# Mutating a minibinder against a HEAT repeat protein

The target is a HEAT repeat domain-containing protein from a Clostridiaceae bacterium, possibly a single domain of it.

Target sequence: MFAVTVQKVEKWAQKKKINKLISKGLSSDNKEVRIAAISALGKCGDESAMHQLIGLLRDPDADIRCAVVEALGTMANPRSLEFVKQAMNNESDEKVREKAKWAVNQIREKIAKIEKE

Starting design, a 94-residue minibinder: SQKEIVEEQIKVMEELMDKLENLPKPTKGHLYREASKFEYQQYLLPKDSKAYKESKKLLSYLEKLLKTPFDRKKTYKTAKKVKKEAKKLRKKVN

Modelled complex:
């Protein structure tokens, strides 16, 4: 059985293979592969990707939680705002909490841009 | 409680509709912030509960407002319809 690599994840991201990012990237036993998939999903802006990332906000691994809040901040979908705020308020890891604060600000900035329209 | 979540969502919808009818209308950004809160609150509800079904209906009204081109005439028509439906829902809860 061949392991999923970061290089495969990056190719799937370039080809917008969102289903493979979710089914094979996020489910990987390799933390670096999971983080790469999380980052790729944040950049795609797809609503299904947002829901997958929201589901990972409570991951037991702080590195995964940090990648998830960063990805949600990069995506900046307004619908994720309250989920990221609650993650920030409930987060025990200082690094993750600071990244969640950054993500909240990114989403707020996106909302401010929408209000100017 | 589940009923408290839905009652809060109904109150928020009534306040938003009042703003659309009597005060400067809420911005799309304001609607997005409330929709995000509703979706989070819905996440806390058991999917097979009456409260989940009611919350889902209330969220759909916010989504409709977000999808409508934001001009005064269409916004007023949508707001009047939503207010009427919210009154029906309030009677059901009481």
């Amino acid at each position: 059985m061949f392991a999923v690599t970061v290089q495969k994840v990056e190719k799937w991201a370039q080809k917008k293979k969102i289903n493979k990012l979710i089914s094979k990237g996020l489910s990987s036993d390799n933390k670096e592969v999971r983080i790469a998939a999380i980052s790729a999903l944040g950049k795609c802006g797809d609503e299904s990707a947002m829901h997958q990332l929201i589901g990972l906000l409570r991951d037991p691994d702080a590195d995964i939680r940090c990648a998830v809040v960063e990805a949600l901040g990069t995506m900046a979908n307004p619908r994720s705002l309250e989920f990221v705020k609650q993650a920030m308020n409930n987060e025990s890891d200082e690094k993750v909490r600071e990244k969640a604060k950054w993500a909240v600000n990114q989403i707020r900035e996106k909302i401010a841009k929408i209000e100017k329209e | 409680s589940q009923k408290e979540i839905v009652e809060e969502q109904i109150k928020v919808m009534e306040e938003l509709m009042d703003k659309l009818e009597n005060l400067p209308k809420p911005t799309k950004g304001h609607l997005y912030r409330e929709a995000s809160k509703f979706e989070y609150q819905q996440y806390l509800l058991p999917k097979d509960s009456k409260a989940y079904k009611e919350s889902k209906k209330l969220l759909s009204y916010l989504e409709k407002l977000l999808k409508t081109p934001f001009d005064r005439k269409k916004t007023y028509k949508t707001a009047k319809k939503v207010k009427k439906e919210a009154k029906k829902l309030r009677k059901k809860v009481n």

All structures and binding outcomes here come from computation, not measurement.

The binder lays its second helix across a helical patch of the target. Binder S36 sits in the middle, hydrogen bonding to the target backbone at R79, L81 and E82. On either side, binder Y32 rests on target P78 and I114, and binder Y40 on target E82, F83 and Q86. Binder E39 and E63 form salt bridges with target R79, and binder R33 forms one with target E115.

Mutations always refer to the binder. Each design is compared with the working design, the best so far, which is initially the starting sequence.

## 1. K28I+Y43M+E63G

K28 in helix 2 grazes target I114, and Y43 hydrogen bonds to target R58 and lies against F83. E63 in helix 3 pairs with target R79.

The design is inferior by the score. I28 packs against target I114 and E115, but M43 keeps only the F83 contact and G63 has no stable partner. The losses may outweigh the added packing, though no single mutation can be blamed.

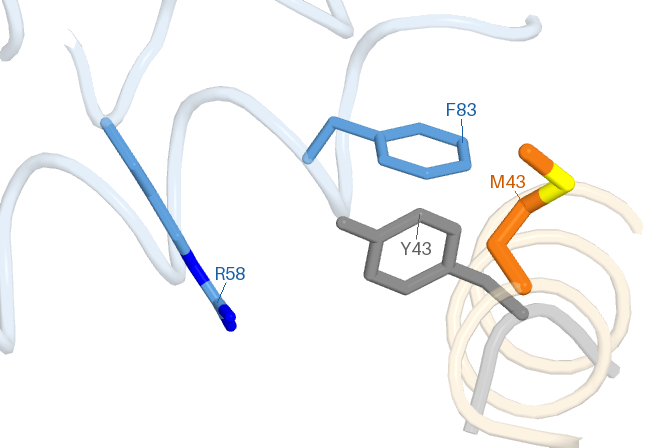
Y43M near target R58 and F83, with the old side chain gray, the new one orange and target residues blue. The close-ups each come from a single predicted structure, whose polar contacts are dashed; only those that persist from model to model count as bonds in the text.

## 2. S36A+K37S+E63A

S36 bonds to the target backbone, K37 leans on target E82, and E63 bridges to target R79.

The result is a large predicted loss, with no reliable bound arrangement. Alanine has no hydroxyl to make the serine's hydrogen bonds, a plausible cause, but two other contacting side chains are shortened too.

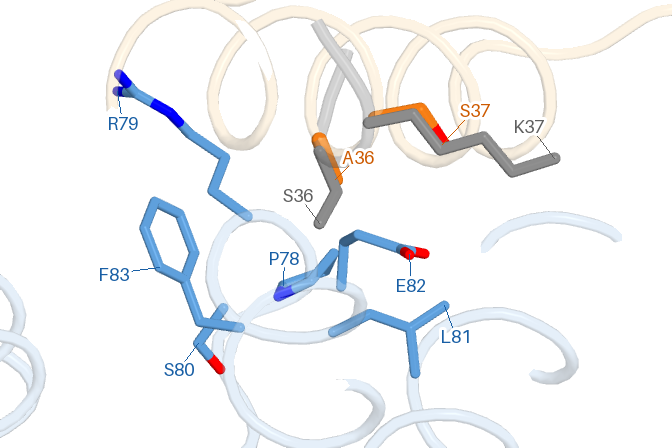
S36A and K37S beside target residues P78 through F83.

## 3. T27V+Y32P+E63K

Loop residue T27 hydrogen bonds to target E115, Y32 covers target P78 and I114, and E63 pairs with target R79.

By the score this is far inferior, and the binder's placement becomes uncertain. Each mutation could contribute: valine lacks a hydroxyl, proline can distort a helix, and lysine brings positive charge toward an arginine.

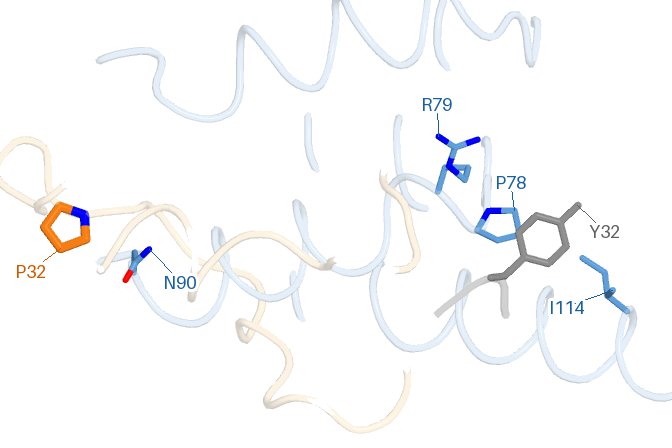
Y32P overlaid on the working design's pose, with target P78, R79, N90 and I114.

## 4. R33Q

R33 touches target L81 and forms a salt bridge with E115.

The score is essentially unchanged, and arginine stays. Q33 gives up both contacts and settles against target I111. The salt bridge therefore seems dispensable, perhaps because exposed charges are already well solvated.

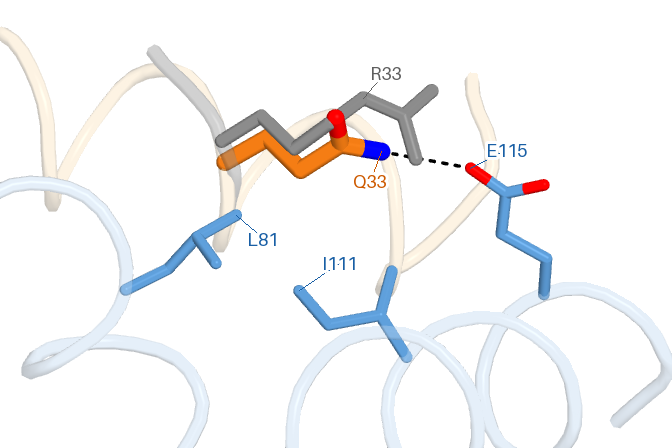
R33Q with target L81, I111 and E115.

## 5. Y40R

Y40 spreads its ring over target E82, F83 and Q86.

This one mutation brings a large predicted loss, and no dependable complex emerges. Although arginine could in principle pair with target E82, the site appears to need the broad, rigid surface of a ring.

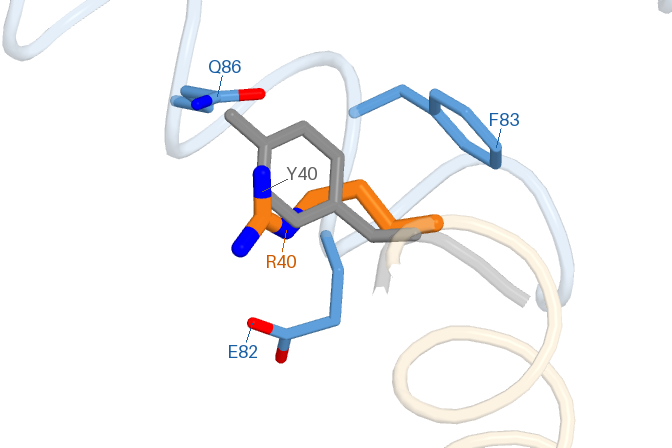
Y40R against target E82, F83 and Q86.

## 6. Y32A+E39K+Y40A

Y32 and Y40 fill the patches around target P78 and F83, respectively. E39 bridges to target R79 and also touches F83.

The design is far inferior by the score and cannot be placed with confidence. Removing two rings while reversing a charge beside target R79 probably strips away too much, though the individual costs are unknown.

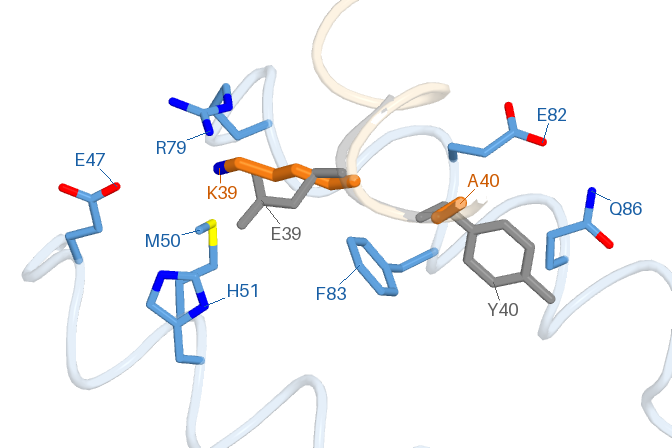
Y40A and E39K overlaid on the working design's pose, near target H51, R79, E82, F83 and Q86.

## 7. G29N

G29, early in helix 2, only brushes target I111 and E115.

A predicted loss follows. N29 packs against both residues and makes a backbone hydrogen bond to E115, while binder R33 loses its bridge to that glutamate. Since design 4 tolerates losing the bridge, crowding may be the better explanation. Added contacts need not mean a better fit.

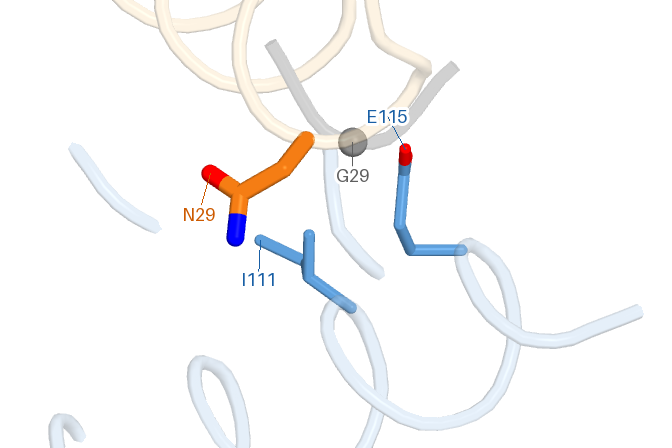
G29N beside target I111 and E115.

## 8. Y32F+Y43H+E63I

Y32 sits on target P78 and I114, Y43 meets target R58 and F83, and E63 pairs with target R79.

The score holds about level, so the working design stays. F32 keeps the tyrosine's packing, H43 still touches target F83, and I63 lies along target R79. In this combination, both tyrosine hydroxyls and the salt bridge seem expendable, perhaps because packing survives at all three positions.

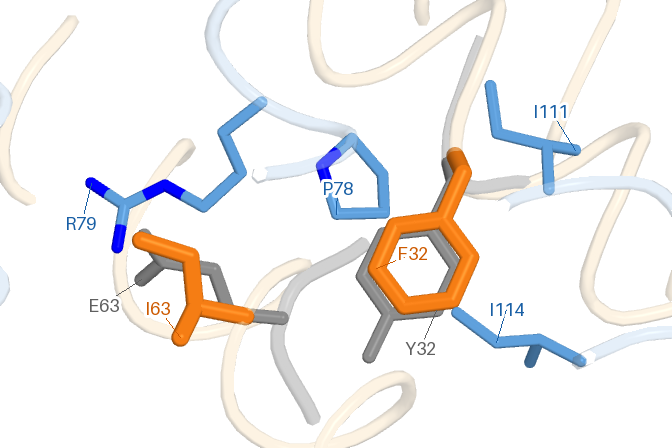
Y32F and E63I with target P78, R79, I111 and I114.

## 9. Y43L

Y43 offers a hydrogen bond to target R58 and a ring to F83.

Leucine here is inferior by the score. It retains the F83 contact but not the hydrogen bond. Histidine also lacks that bond in design 8 without a net cost, so the flat ring may matter more, consistent with the loss in the methionine-containing design 1.

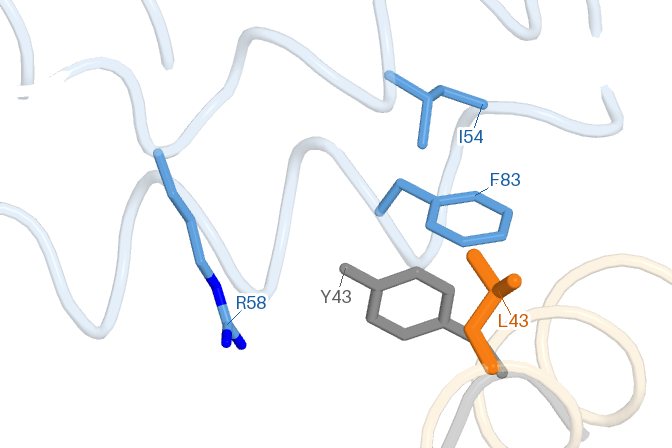
Y43L near target I54, R58 and F83.

## 10. Q41L

Q41 lies in helix 2 and has no persistent contact with the target.

The mutation yields a predicted gain, and this becomes the working design. L41 does not engage the target either, and the only new encounter puts binder E63 near the like-charged target E47. Contacts do not explain the gain; leucine may stabilize the binder's own fold.

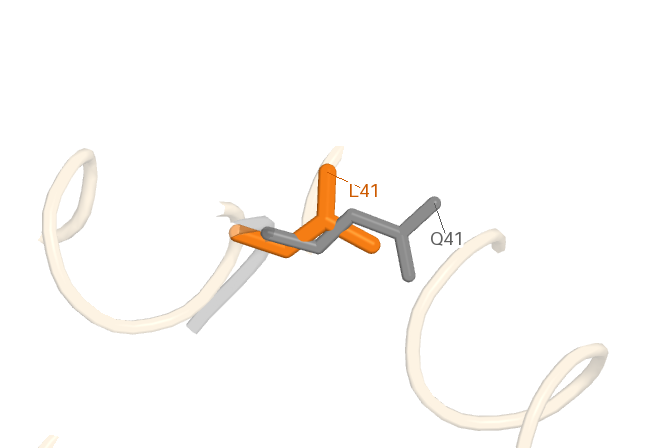
Q41L, with no target residue close enough to draw.

## 11. G29Y+Y32W+L59D

G29 skims target I111 and E115, and Y32 now rests on target P78, R79 and I114. L59 in helix 3 lightly touches target R79.

The predicted loss is large, leaving no trustworthy binding position. Two bulkier residues may overfill the space near target I114, or aspartate may unsettle helix 3.

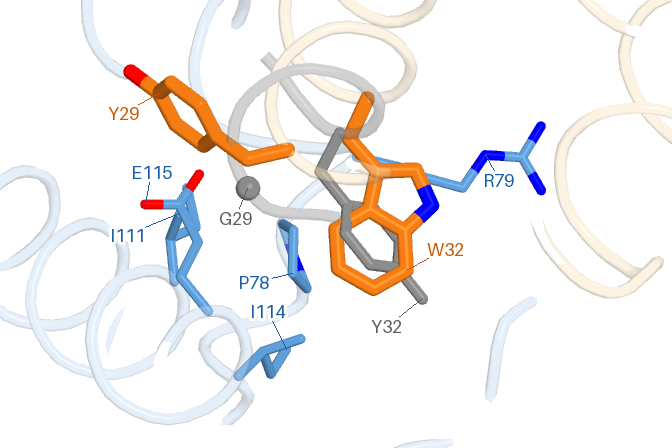
Y32W and G29Y with target P78, R79, I111, I114 and E115.

## 12. E8K+Q42N+E54K

E8, Q42 and E54 lie in helices 1, 2 and 3, respectively, and none holds a contact with the target.

This design is far superior by the score and becomes the working design, with L41 retained. The new residues also stay clear of the target, but binder L66 now packs against target R79. A shift in helix packing or overall charge could be responsible, and the credit cannot be divided among the three.

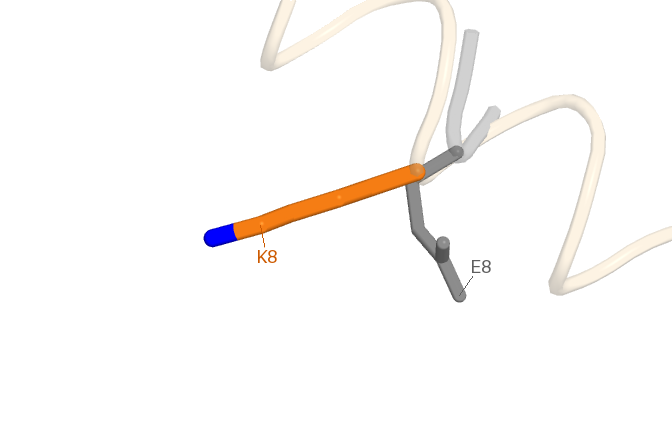
E8K, with no target residue within drawing range.

## 13. A35I

A35 neighbors binder S36 but makes no lasting target contact.

There is no appreciable change in the score, and alanine is kept. I35 finds no target partner either, so its extra bulk apparently adds nothing to the interface.

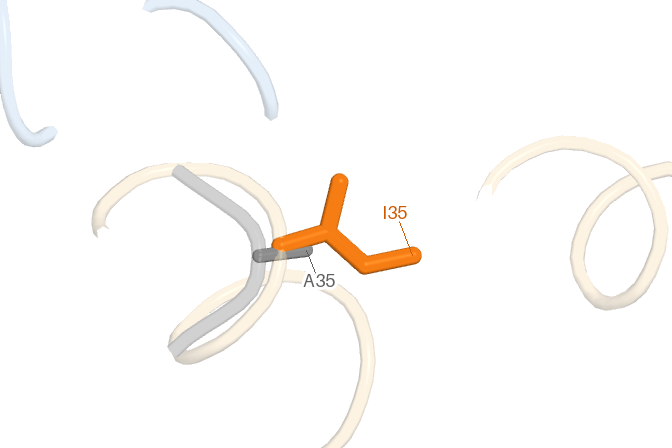
A35I, with no target residue near enough to show.

## 14. E34Y

E34, also in helix 2, does not engage the target.

The design comes out about even and is not adopted. Y34 likewise stays off the target, suggesting that this position tolerates quite different chemistry.

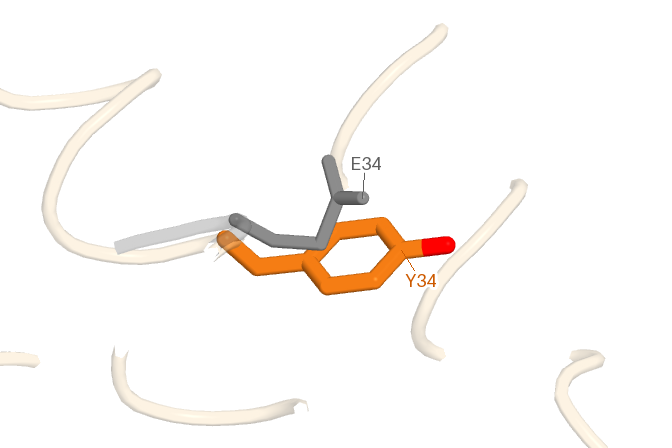
E34Y, with no target residue close enough to appear.

## 15. S36H

S36 tucks against target R79 and hydrogen bonds to the backbone of R79, L81 and E82.

Histidine causes a large predicted loss, and the model no longer settles on a complex. Its ring is probably too big for this close approach. Together with design 2, this suggests a need for both small size and a hydroxyl.

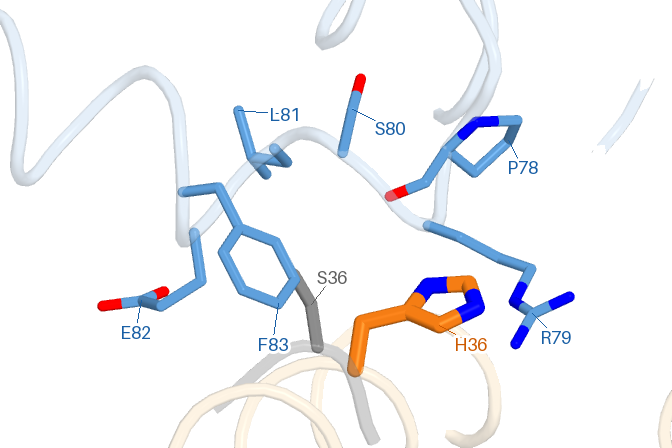
S36H beside target residues P78 through F83.

## 16. G29A+Y32N+K37Y

In the working design, the backbone of G29 hydrogen bonds to target E115. Y32 covers target P78 and I114, and K37 touches target E82.

The score marks this as far inferior, with no well-defined pose. Polar asparagine seems a poor substitute for a ring on that nonpolar patch, though added bulk at 29 or 37 could also contribute.

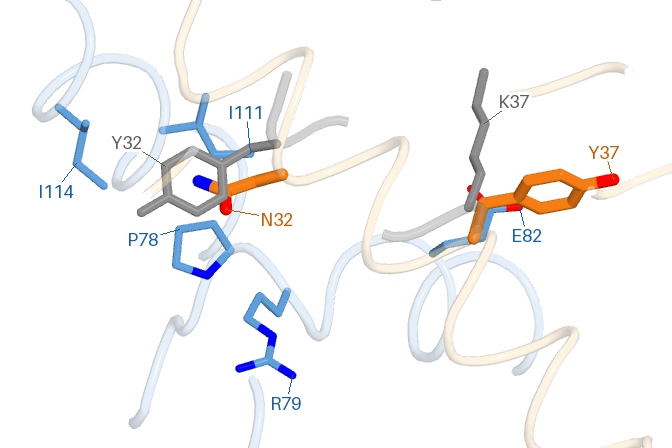
K37Y and Y32N overlaid on the working design's pose, with target P78, R79, E82, I111 and I114.

## 17. K11E+E34Y+D71S

K11 in helix 1, E34 in helix 2 and D71 in a loop all lack regular target contacts.

Neither a predicted gain nor a loss results, and the mutations are dropped. None of the replacements engages the target. Binder K28 now packs against target I114, without evident benefit.

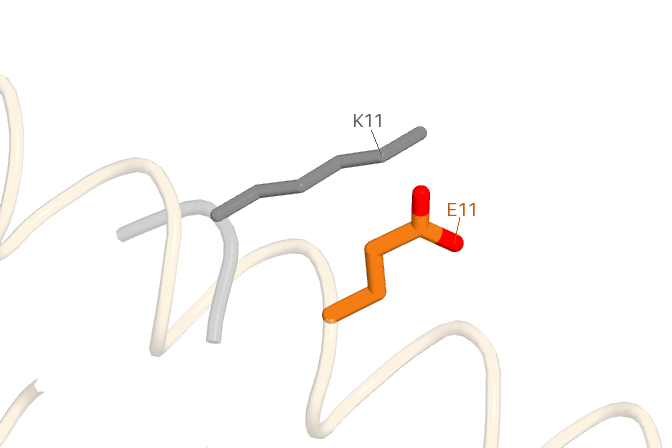
K11E with the old binder overlaid on the new pose and no target residue close enough to draw.

## 18. Y32W+S36R+Y40L

Y32 lies on target P78 and I114, S36 bonds to the target backbone, and Y40 covers target E82, F83 and Q86.

A large predicted loss results, and the bound arrangement is unresolved. Arginine probably crowds position 36, as histidine seems to, but changing both flanking rings prevents a firm assignment.

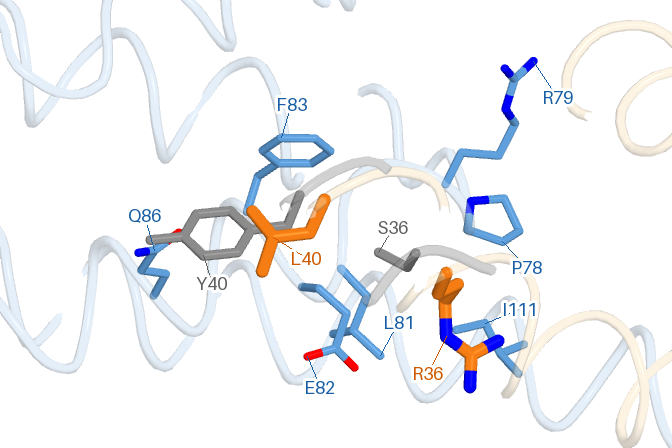
S36R and Y40L with target P78, R79, L81, E82, F83, Q86 and I111.

## The final design and what the target favors

The best overall is design 12, carrying E8K+Q41L+Q42N+E54K. It is far superior to the start by the score, and its interface is predicted with confidence.

Final sequence: SQKEIVEKQIKVMEELMDKLENLPKPTKGHLYREASKFEYLNYLLPKDSKAYKKSKKLLSYLEKLLKTPFDRKKTYKTAKKVKKEAKKLRKKVN

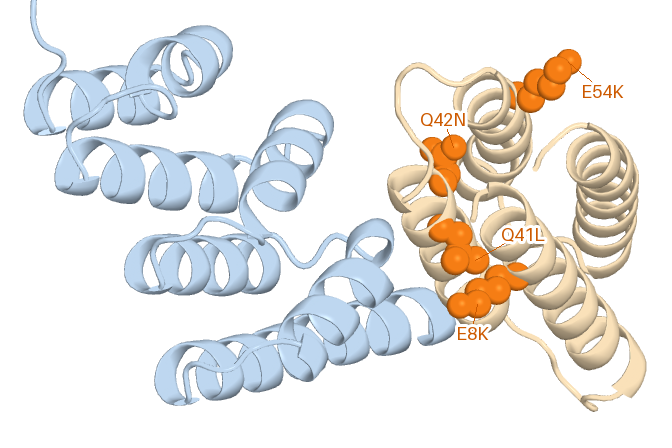
The final complex, with the target pale blue, the binder pale orange and side chains that differ from the start as orange spheres.

The predictions favor a small hydroxyl side chain at binder position 36, against the target backbone at R79, L81 and E82, and tyrosine at 40, over target E82, F83 and Q86. Position 32 seems to suit tyrosine or phenylalanine against target P78 and I114. A ring also appears preferable at 43, which finally packs against target I54 and F83 without the R58 hydrogen bond.

Around this center, binder T27, G29 and R33 engage target E115, while binder E39, E63 and L66 surround target R79. E39 also hydrogen bonds to target H51, but is never tested alone. The salt bridges from 33 and 63 look replaceable when some packing remains.

Both predicted gains come from positions outside the contact surface, so these are worth exploring while the center is preserved. The predictions argue against bulk at 36, arginine at 40, leucine at 43 and enlarging G29, and, less certainly because other mutations accompany them, against tryptophan or nonaromatic residues at 32.